Engineer: The target is a DNA-binding protein from Deinococcus: MTTHSDYRFPSGEPVPPIMTVADVVRWLGISRDAVYDAIQTGDLPCRKLTRRQYLVTPQAVMAWLEPK

The starting minibinder is: SFLERIKRLLREGNSREAFRELARALEDLAEGTSTVTTEEVEEAIAFFLTRNGTSPRDTRRYVRNYRLYRRNGQARQAARIIIGIAARALRRAA

Folding the sequences together gives this model.
Amino acid sequence: MTTHSDYRFPSGEPVPPIMTVADVVRWLGISRDAVYDAIQTGDLPCRKLTRRQYLVTPQAVMAWLEPK
Amino acid sequence: SFLERIKRLLREGNSREAFRELARALEDLAEGTSTVTTEEVEEAIAFFLTRNGTSPRDTRRYVRNYRLYRRNGQARQAARIIIGIAARALRRAA
Repeated sequence: MTTHSDYRFPSGEPVPPIMTVADVVRWLGISRDAVYDAIQTGDLPCRKLTRRQYLVTPQAVMAWLEPK
Repeated sequence: SFLERIKRLLREGNSREAFRELARALEDLAEGTSTVTTEEVEEAIAFFLTRNGTSPRDTRRYVRNYRLYRRNGQARQAARIIIGIAARALRRAA
């Protein structure tokens, strides 16, 4: 149902279609460590650019948050 | 009341049912069909998160962001984010 284009930061600004870790932290208000842990365990699919730079989609983030 | 029911379920150790009831209320609010006030739901969010190990500072931030999302017309996103945060808190506490 929900696509990426419906998501916004708390400020009301649209989230980008490709998000950095900092974007996810700003979006959800969760810790950077929580995001990195999810990436490192494989729970949050991502594309690794460099040693500490990861890209994720809003859809991947929302799937990661979904209750299981 | 709704808030007192959530508190009772948590005190009894029935955190999964408390989560389900909270999630249902959040979804109903997002769809405009809730009989529970926004204020009660916000208090229930705070109580649930704090009871399941979220710091008071983080809890206040999550509730503030929830309010902002709702005020900006993002009620469905607000519900999904809070449900996700609550579900993770429950899993960590278990």

Analyst: All structures and outcomes here are computed predictions, untested by experiment.

Engineer: Binder Y62 rests on target G29 and I30, while Y69 touches target F9 and P10 and hydrogen-bonds to W27's backbone. Is predicted binding lower or higher after Y62R+Y69L?

Analyst: Far lower. No reliable complex emerges. Losing aromatic packing may matter, but neither swap can be blamed individually.

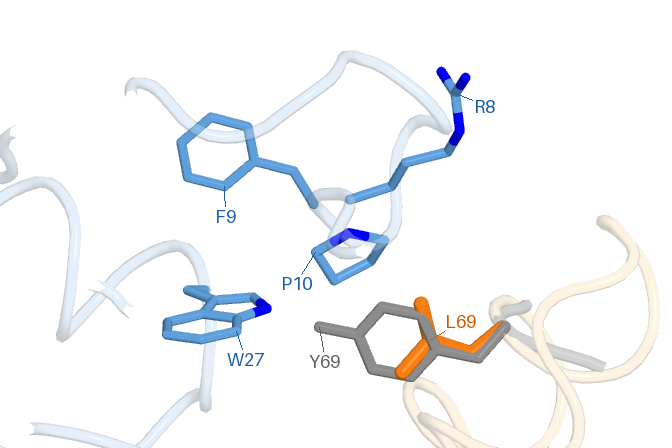
Y69L overlaid on the parent's pose near target R8, F9, P10 and W27, with the old side chain gray, the new orange and target residues blue. The close-ups each come from a single predicted structure, whose polar contacts are dashed; a bond that most other predictions lack is treated as absent in the text.

Engineer: Binder N72 hydrogen-bonds to target P10's backbone. Is N72Q a stronger binder in the predictions?

Analyst: Yes, stronger, and it becomes the parent for subsequent swaps. Q72 keeps that bond. Binder Y69 gains a bond to target R8's backbone, while binder Q74 loses its packing there. The longer amide may fit this loop better.

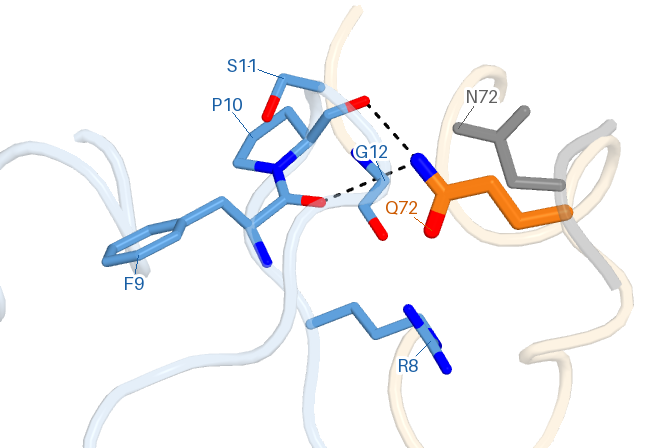
N72Q beside target residues R8 to G12.

Engineer: Binder Y62 covers target G29 and I30, and L68 meets target P10. What is the net predicted effect of Y62A+L68E?

Analyst: A net loss. E68 still meets the proline, but A62 loses contact and binder R61 loses its bond to target G29. The missing ring is the likelier cause.

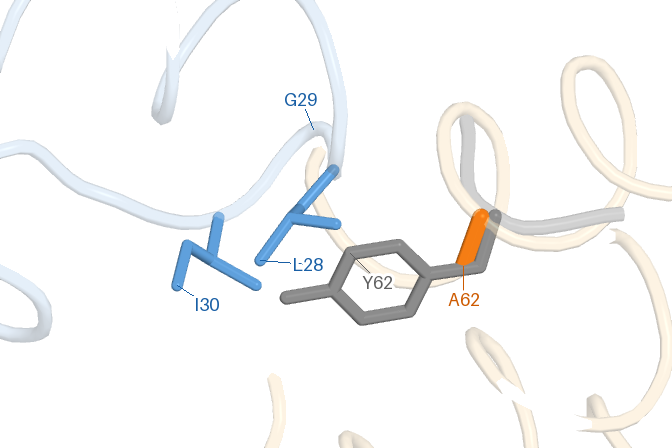
Y62A near target L28, G29 and I30.

Engineer: Binder R61 bonds to target G29's backbone, and Q74 grazes target D6 and R8. How would you classify R61A+Q74R?

Analyst: Predicted binding is greatly decreased. A61 loses contact, and binder I81 leaves target M62. R74 forms a salt bridge with target D6 but sits near positive R8. Repulsion and lost contacts could both contribute.

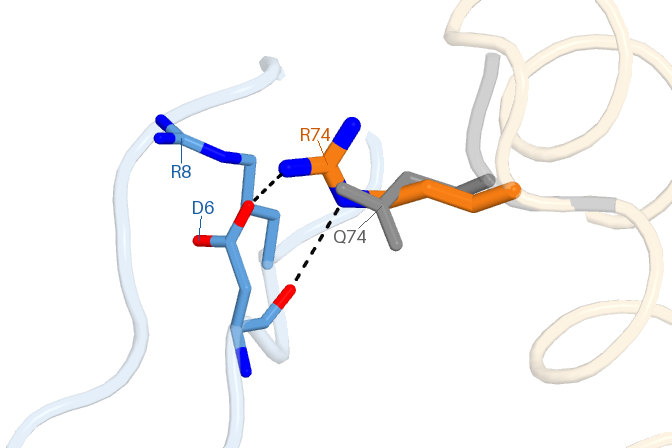
Q74R beside target D6 and R8.

Engineer: Suppose I introduce Y62F+L68F+Y69D+Q74K. The old residues touch the target at G29 and I30, P10, R8 to P10 and W27, and faintly D6 and R8, respectively. What happens?

Analyst: Predicted binding drops sharply. There is no dependable pose, so contacts cannot identify the cause.

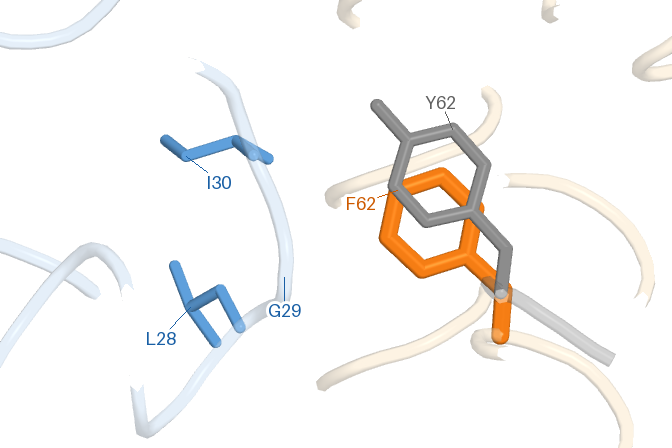
Y62F near target L28, G29 and I30.

Engineer: Binder N65 and Y69 share target P10, I85 touches target I30, and R76 has no steady partner. Is modelled binding lower or higher after N65E+Y69F+R76Y+I85V?

Analyst: Much lower. The binder cannot be placed with confidence, leaving the four effects unresolved.

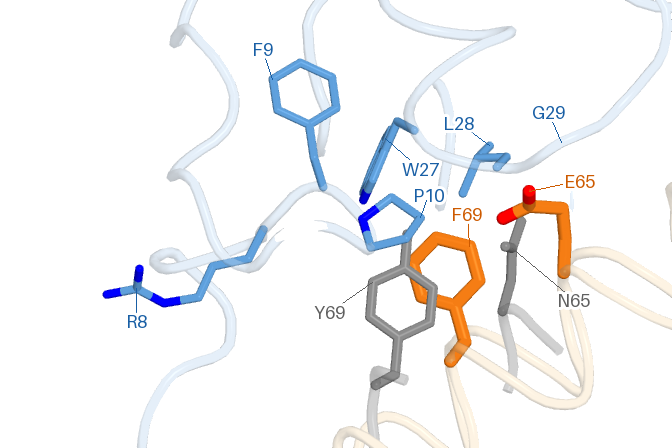
Y69F and N65E near target R8 to P10 and W27 to G29.

Engineer: Binder L68 touches target P10, Q77 bonds to target R8 and W27, and R80 to target Y7. I82 lacks target contacts. Is L68R+Q77L+R80K+I82A predicted to bind more strongly?

Analyst: No, far more weakly. K80 pairs with target E66, but those three hydrogen bonds vanish. Leucine's side chain cannot replace glutamine's bonds, which plausibly contributes.

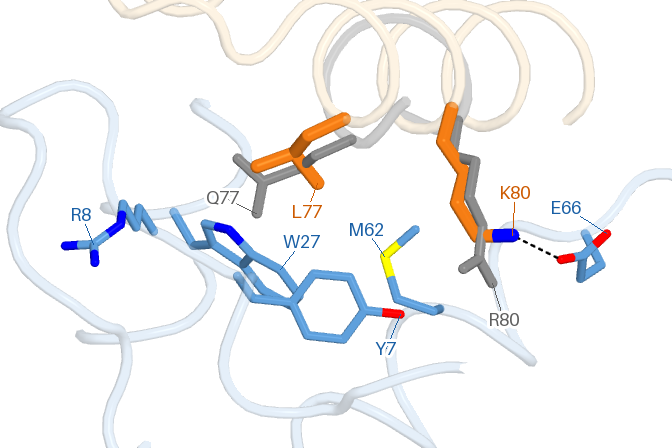
Q77L and R80K among target Y7, R8, W27, M62 and E66.

Engineer: Binder Q74 only brushes target D6 and R8. What is the net effect of Q74Y?

Analyst: No net predicted effect, so the parent stays. Y74 lies against target R8 and hydrogen-bonds to it, but extra contacts here apparently add little.

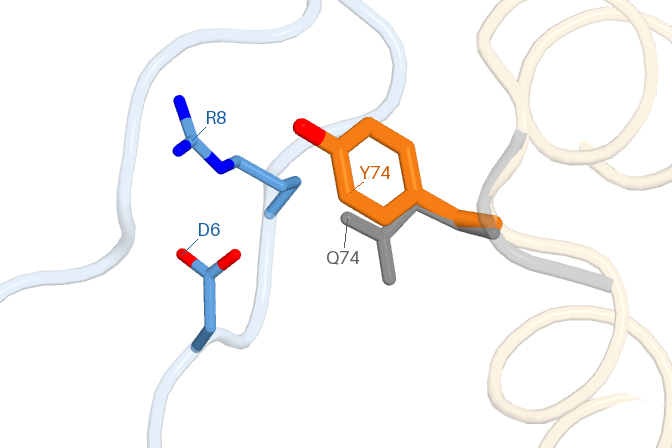
Q74Y beside target D6 and R8.

Engineer: Binder F19 rests on target P67, and G84 skims target L65. How would you classify F19Y+G84M?

Analyst: Modelled binding is greatly decreased. M84 reaches target I30 and L65, but Y19 loses contact and binder I81 leaves target M62. Bulk replacing glycine may disturb neighboring packing, though neither swap is isolated.

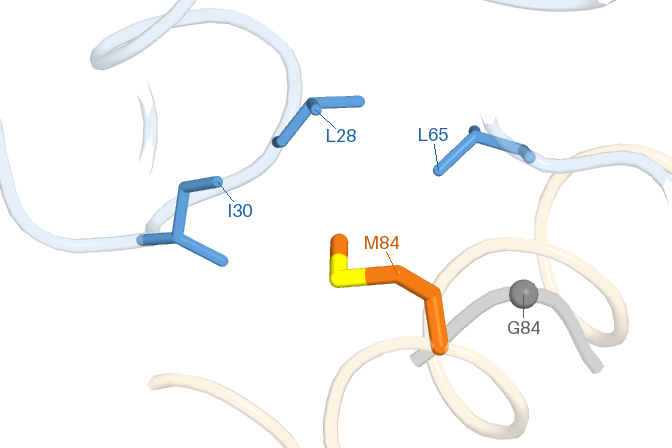
G84M near target L28, I30 and L65.

Engineer: Binder D58 has no steady target contact, and A87 touches target P67. What happens if I introduce D58T+A87S?

Analyst: Predicted binding increases, making this the parent. T58 remains out of contact and S87 still touches the proline, so the contacts don't explain the gain.

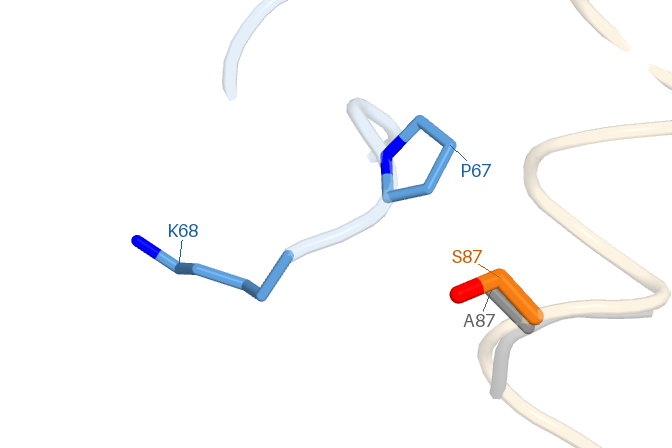
A87S beside target P67 and K68.

Engineer: Binder L68 touches target P10, Q72 bonds to its backbone, and E31 and T58 lack target contacts. Is predicted binding lower or higher after E31D+T58L+L68A+Q72M?

Analyst: Neither; essentially the same, and the parent stays. A68 scarcely reaches the proline, while M72 lies against target R8, P10 and G12. That packing may offset the lost bond.

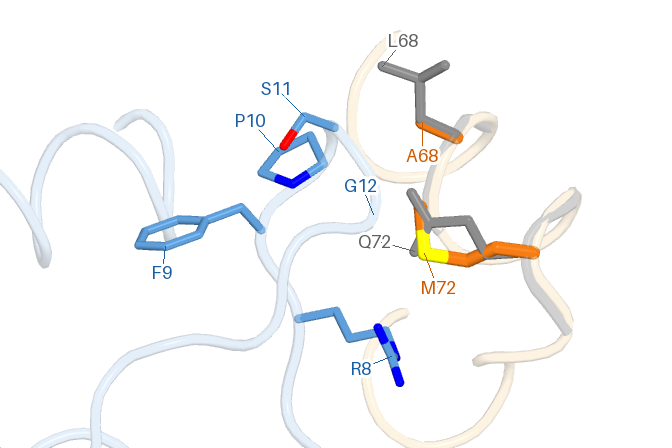
Q72M and L68A along target R8 to G12.

Engineer: Binder Q72 bonds to target P10, and R80 engages target Y7, M62 and E66. G84 grazes target L65, and S87 meets target P67. Is Q72N+R80H+G84L+S87A a stronger binder?

Analyst: No, it is predicted to be weaker. N72 and H80 make hydrogen bonds, but the salt bridge goes. L84 contacts target M62, L65 and E66, while binder F19, I81 and I83 lose packing, again suggesting crowding.

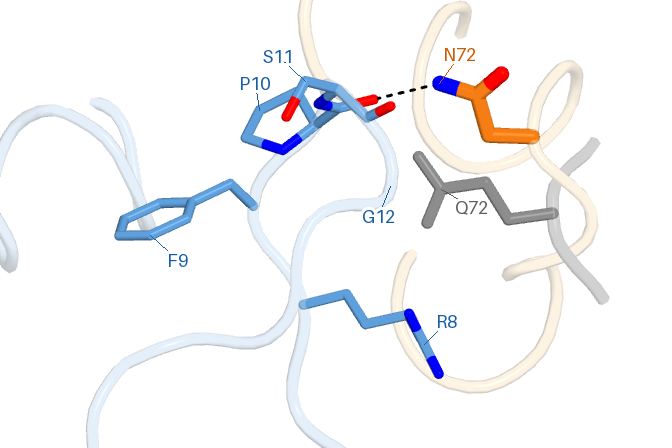
Q72N beside target R8 to G12.

Engineer: Binder L68 leans on target P10. What is the net effect of L68E alone?

Analyst: No net predicted effect, so L68 stays. Glutamate still meets the proline, probably through its carbon stem. This points to Y62A as the cause of the Y62A+L68E loss.

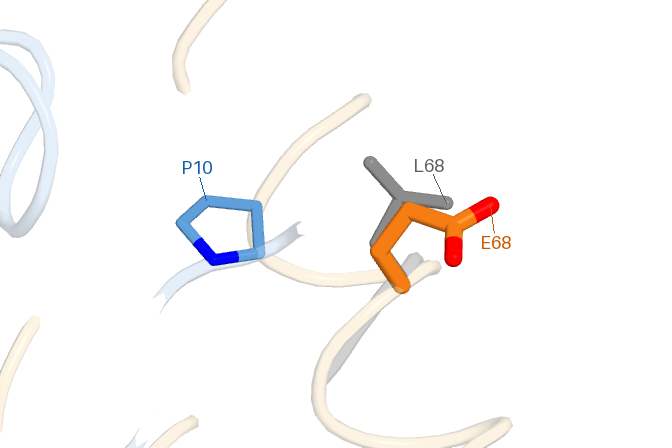
L68E beside target P10.

Engineer: Binder R80 bonds to target Y7, touches M62 and pairs with E66, while G84 skims target L65. How would you classify R80W+G84M?

Analyst: Computed binding is greatly decreased. Both new side chains find packing, but arginine's polar bonds disappear, and binder F19, I81 and R88 lose contacts. All three designs enlarging G84 separate binder I81 from target M62, suggesting little spare room.

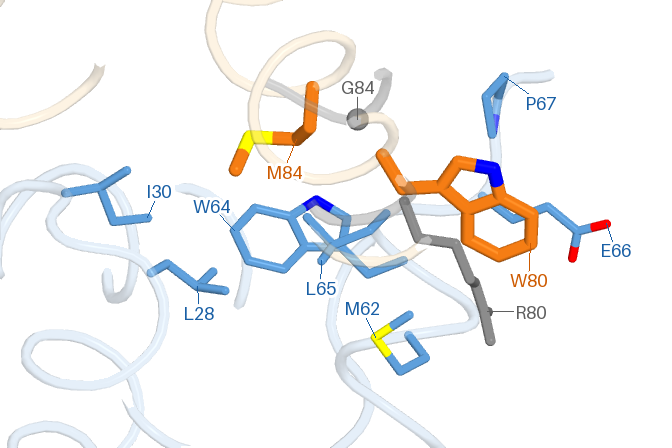
R80W and G84M near target I30, M62, L65, E66 and P67.

Engineer: Binder R91 lightly brushes target P67 and K68. What happens if I introduce R91M?

Analyst: Predicted binding stays put, as does the parent. M91 makes no lasting contact, so that light touch seems dispensable.

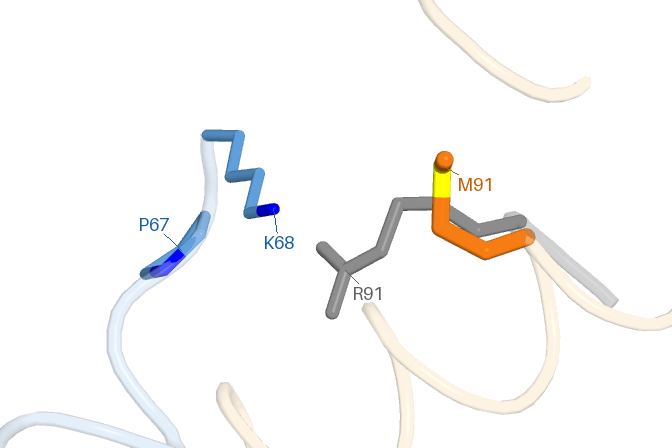
R91M near target P67 and K68.

Engineer: Returning to binder L68 on target P10, is modelled binding lower or higher after L68Y?

Analyst: Lower. Y68 hardly meets the proline, and binder R88 leaves target W64. The large, rigid ring may fit poorly here.

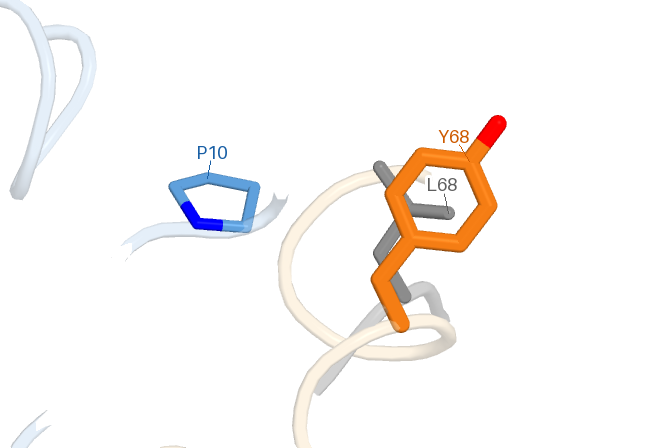
L68Y beside target P10.

Engineer: Binder N65 contacts target P10, and R88 lies against target W64. Is N65T+R88M a stronger binder?

Analyst: No, it is predicted to be much weaker. M88 touches target W64 and L65, but T65 loses contact and binder R80 loses its bond to target Y7. Either threonine's branched shape or the removed charge could be responsible.

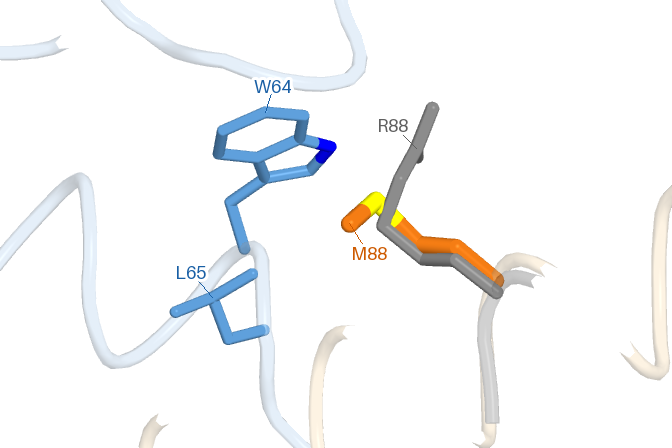
R88M beside target W64 and L65.

Engineer: Binder Y69 bonds to the backbones of target R8 and W27 and covers F9 and P10. What is the net effect of Y69D?

Analyst: No net predicted effect; the parent stays. D69 only grazes the target, but binder Q72 gains a bond to target G12 and Q77 settles against target W27, perhaps compensating. Tyrosine looks dispensable despite its contacts.

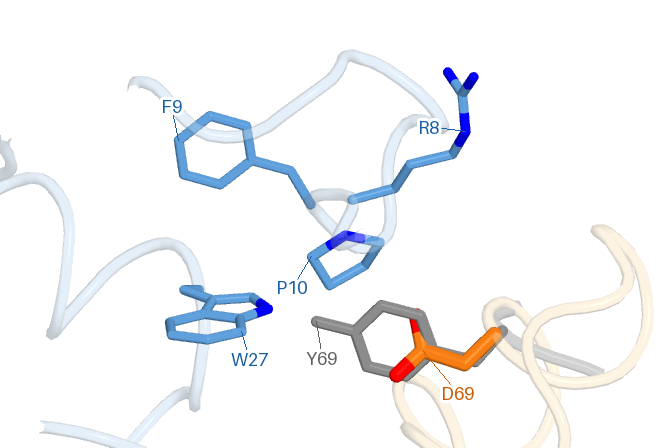
Y69D near target R8, F9, P10 and W27.

Engineer: Binder Y69 has those same contacts, while T38, T50 and Y66 have no steady ones. What happens with T38A+T50R+Y66H+Y69S?

Analyst: Predicted binding increases, and this becomes the parent. S69 just brushes target P10, and binder R80 loses its bond to target Y7, but binder Q77 and I81 now press against target W27. A smaller residue 69 may allow that, though the other swaps could supply the gain.

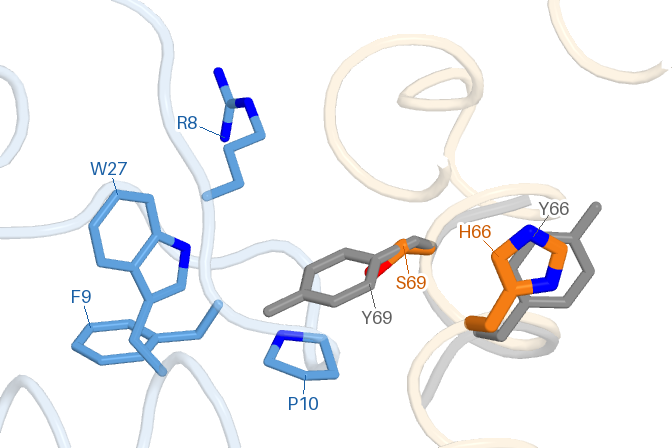
Y69S and Y66H with target R8, F9, P10 and W27.

Engineer: Which design is best overall?

Analyst: The one carrying T38A+T50R+D58T+Y66H+Y69S+N72Q+A87S, with a confidently modelled interface and far better predicted binding than the start: SFLERIKRLLREGNSREAFRELARALEDLAEGTSTVTAEEVEEAIAFFLRRNGTSPRTTRRYVRNHRLSRRQGQARQAARIIIGIASRALRRAA

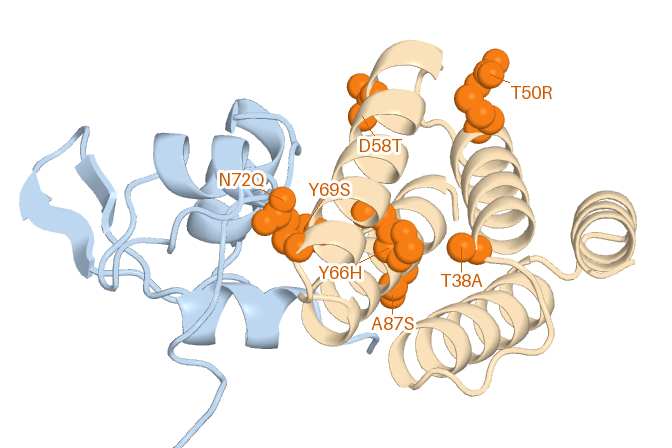
The final complex, with the target pale blue, the binder pale orange and changed side chains as orange spheres.

Engineer: What does this target want from a binder?

Analyst: The predictions favor nonpolar packing: binder I81 on target W27, L28 and M62, I85 on target I30, and F19 and I83, with small S87, around target P67. They favor aromatic Y62 over target G29 and I30, and N65 with a non-aromatic residue 68 against target P10.

For polar contacts, they favor binder R61 and Q77 bonding to the backbones of target G29 and R8, and positive R80 pairing with target E66. Glutamine does better than asparagine at binder 72, and long R88 lies against target W64. Binder 69 can be small, and 74 and 91 each tolerate a swap.

They argue against enlarging binder G84, putting tyrosine at 68, or stripping away the Y62 ring or those polar contacts. Most of these warnings come from combined swaps, so the individual roles remain inferences.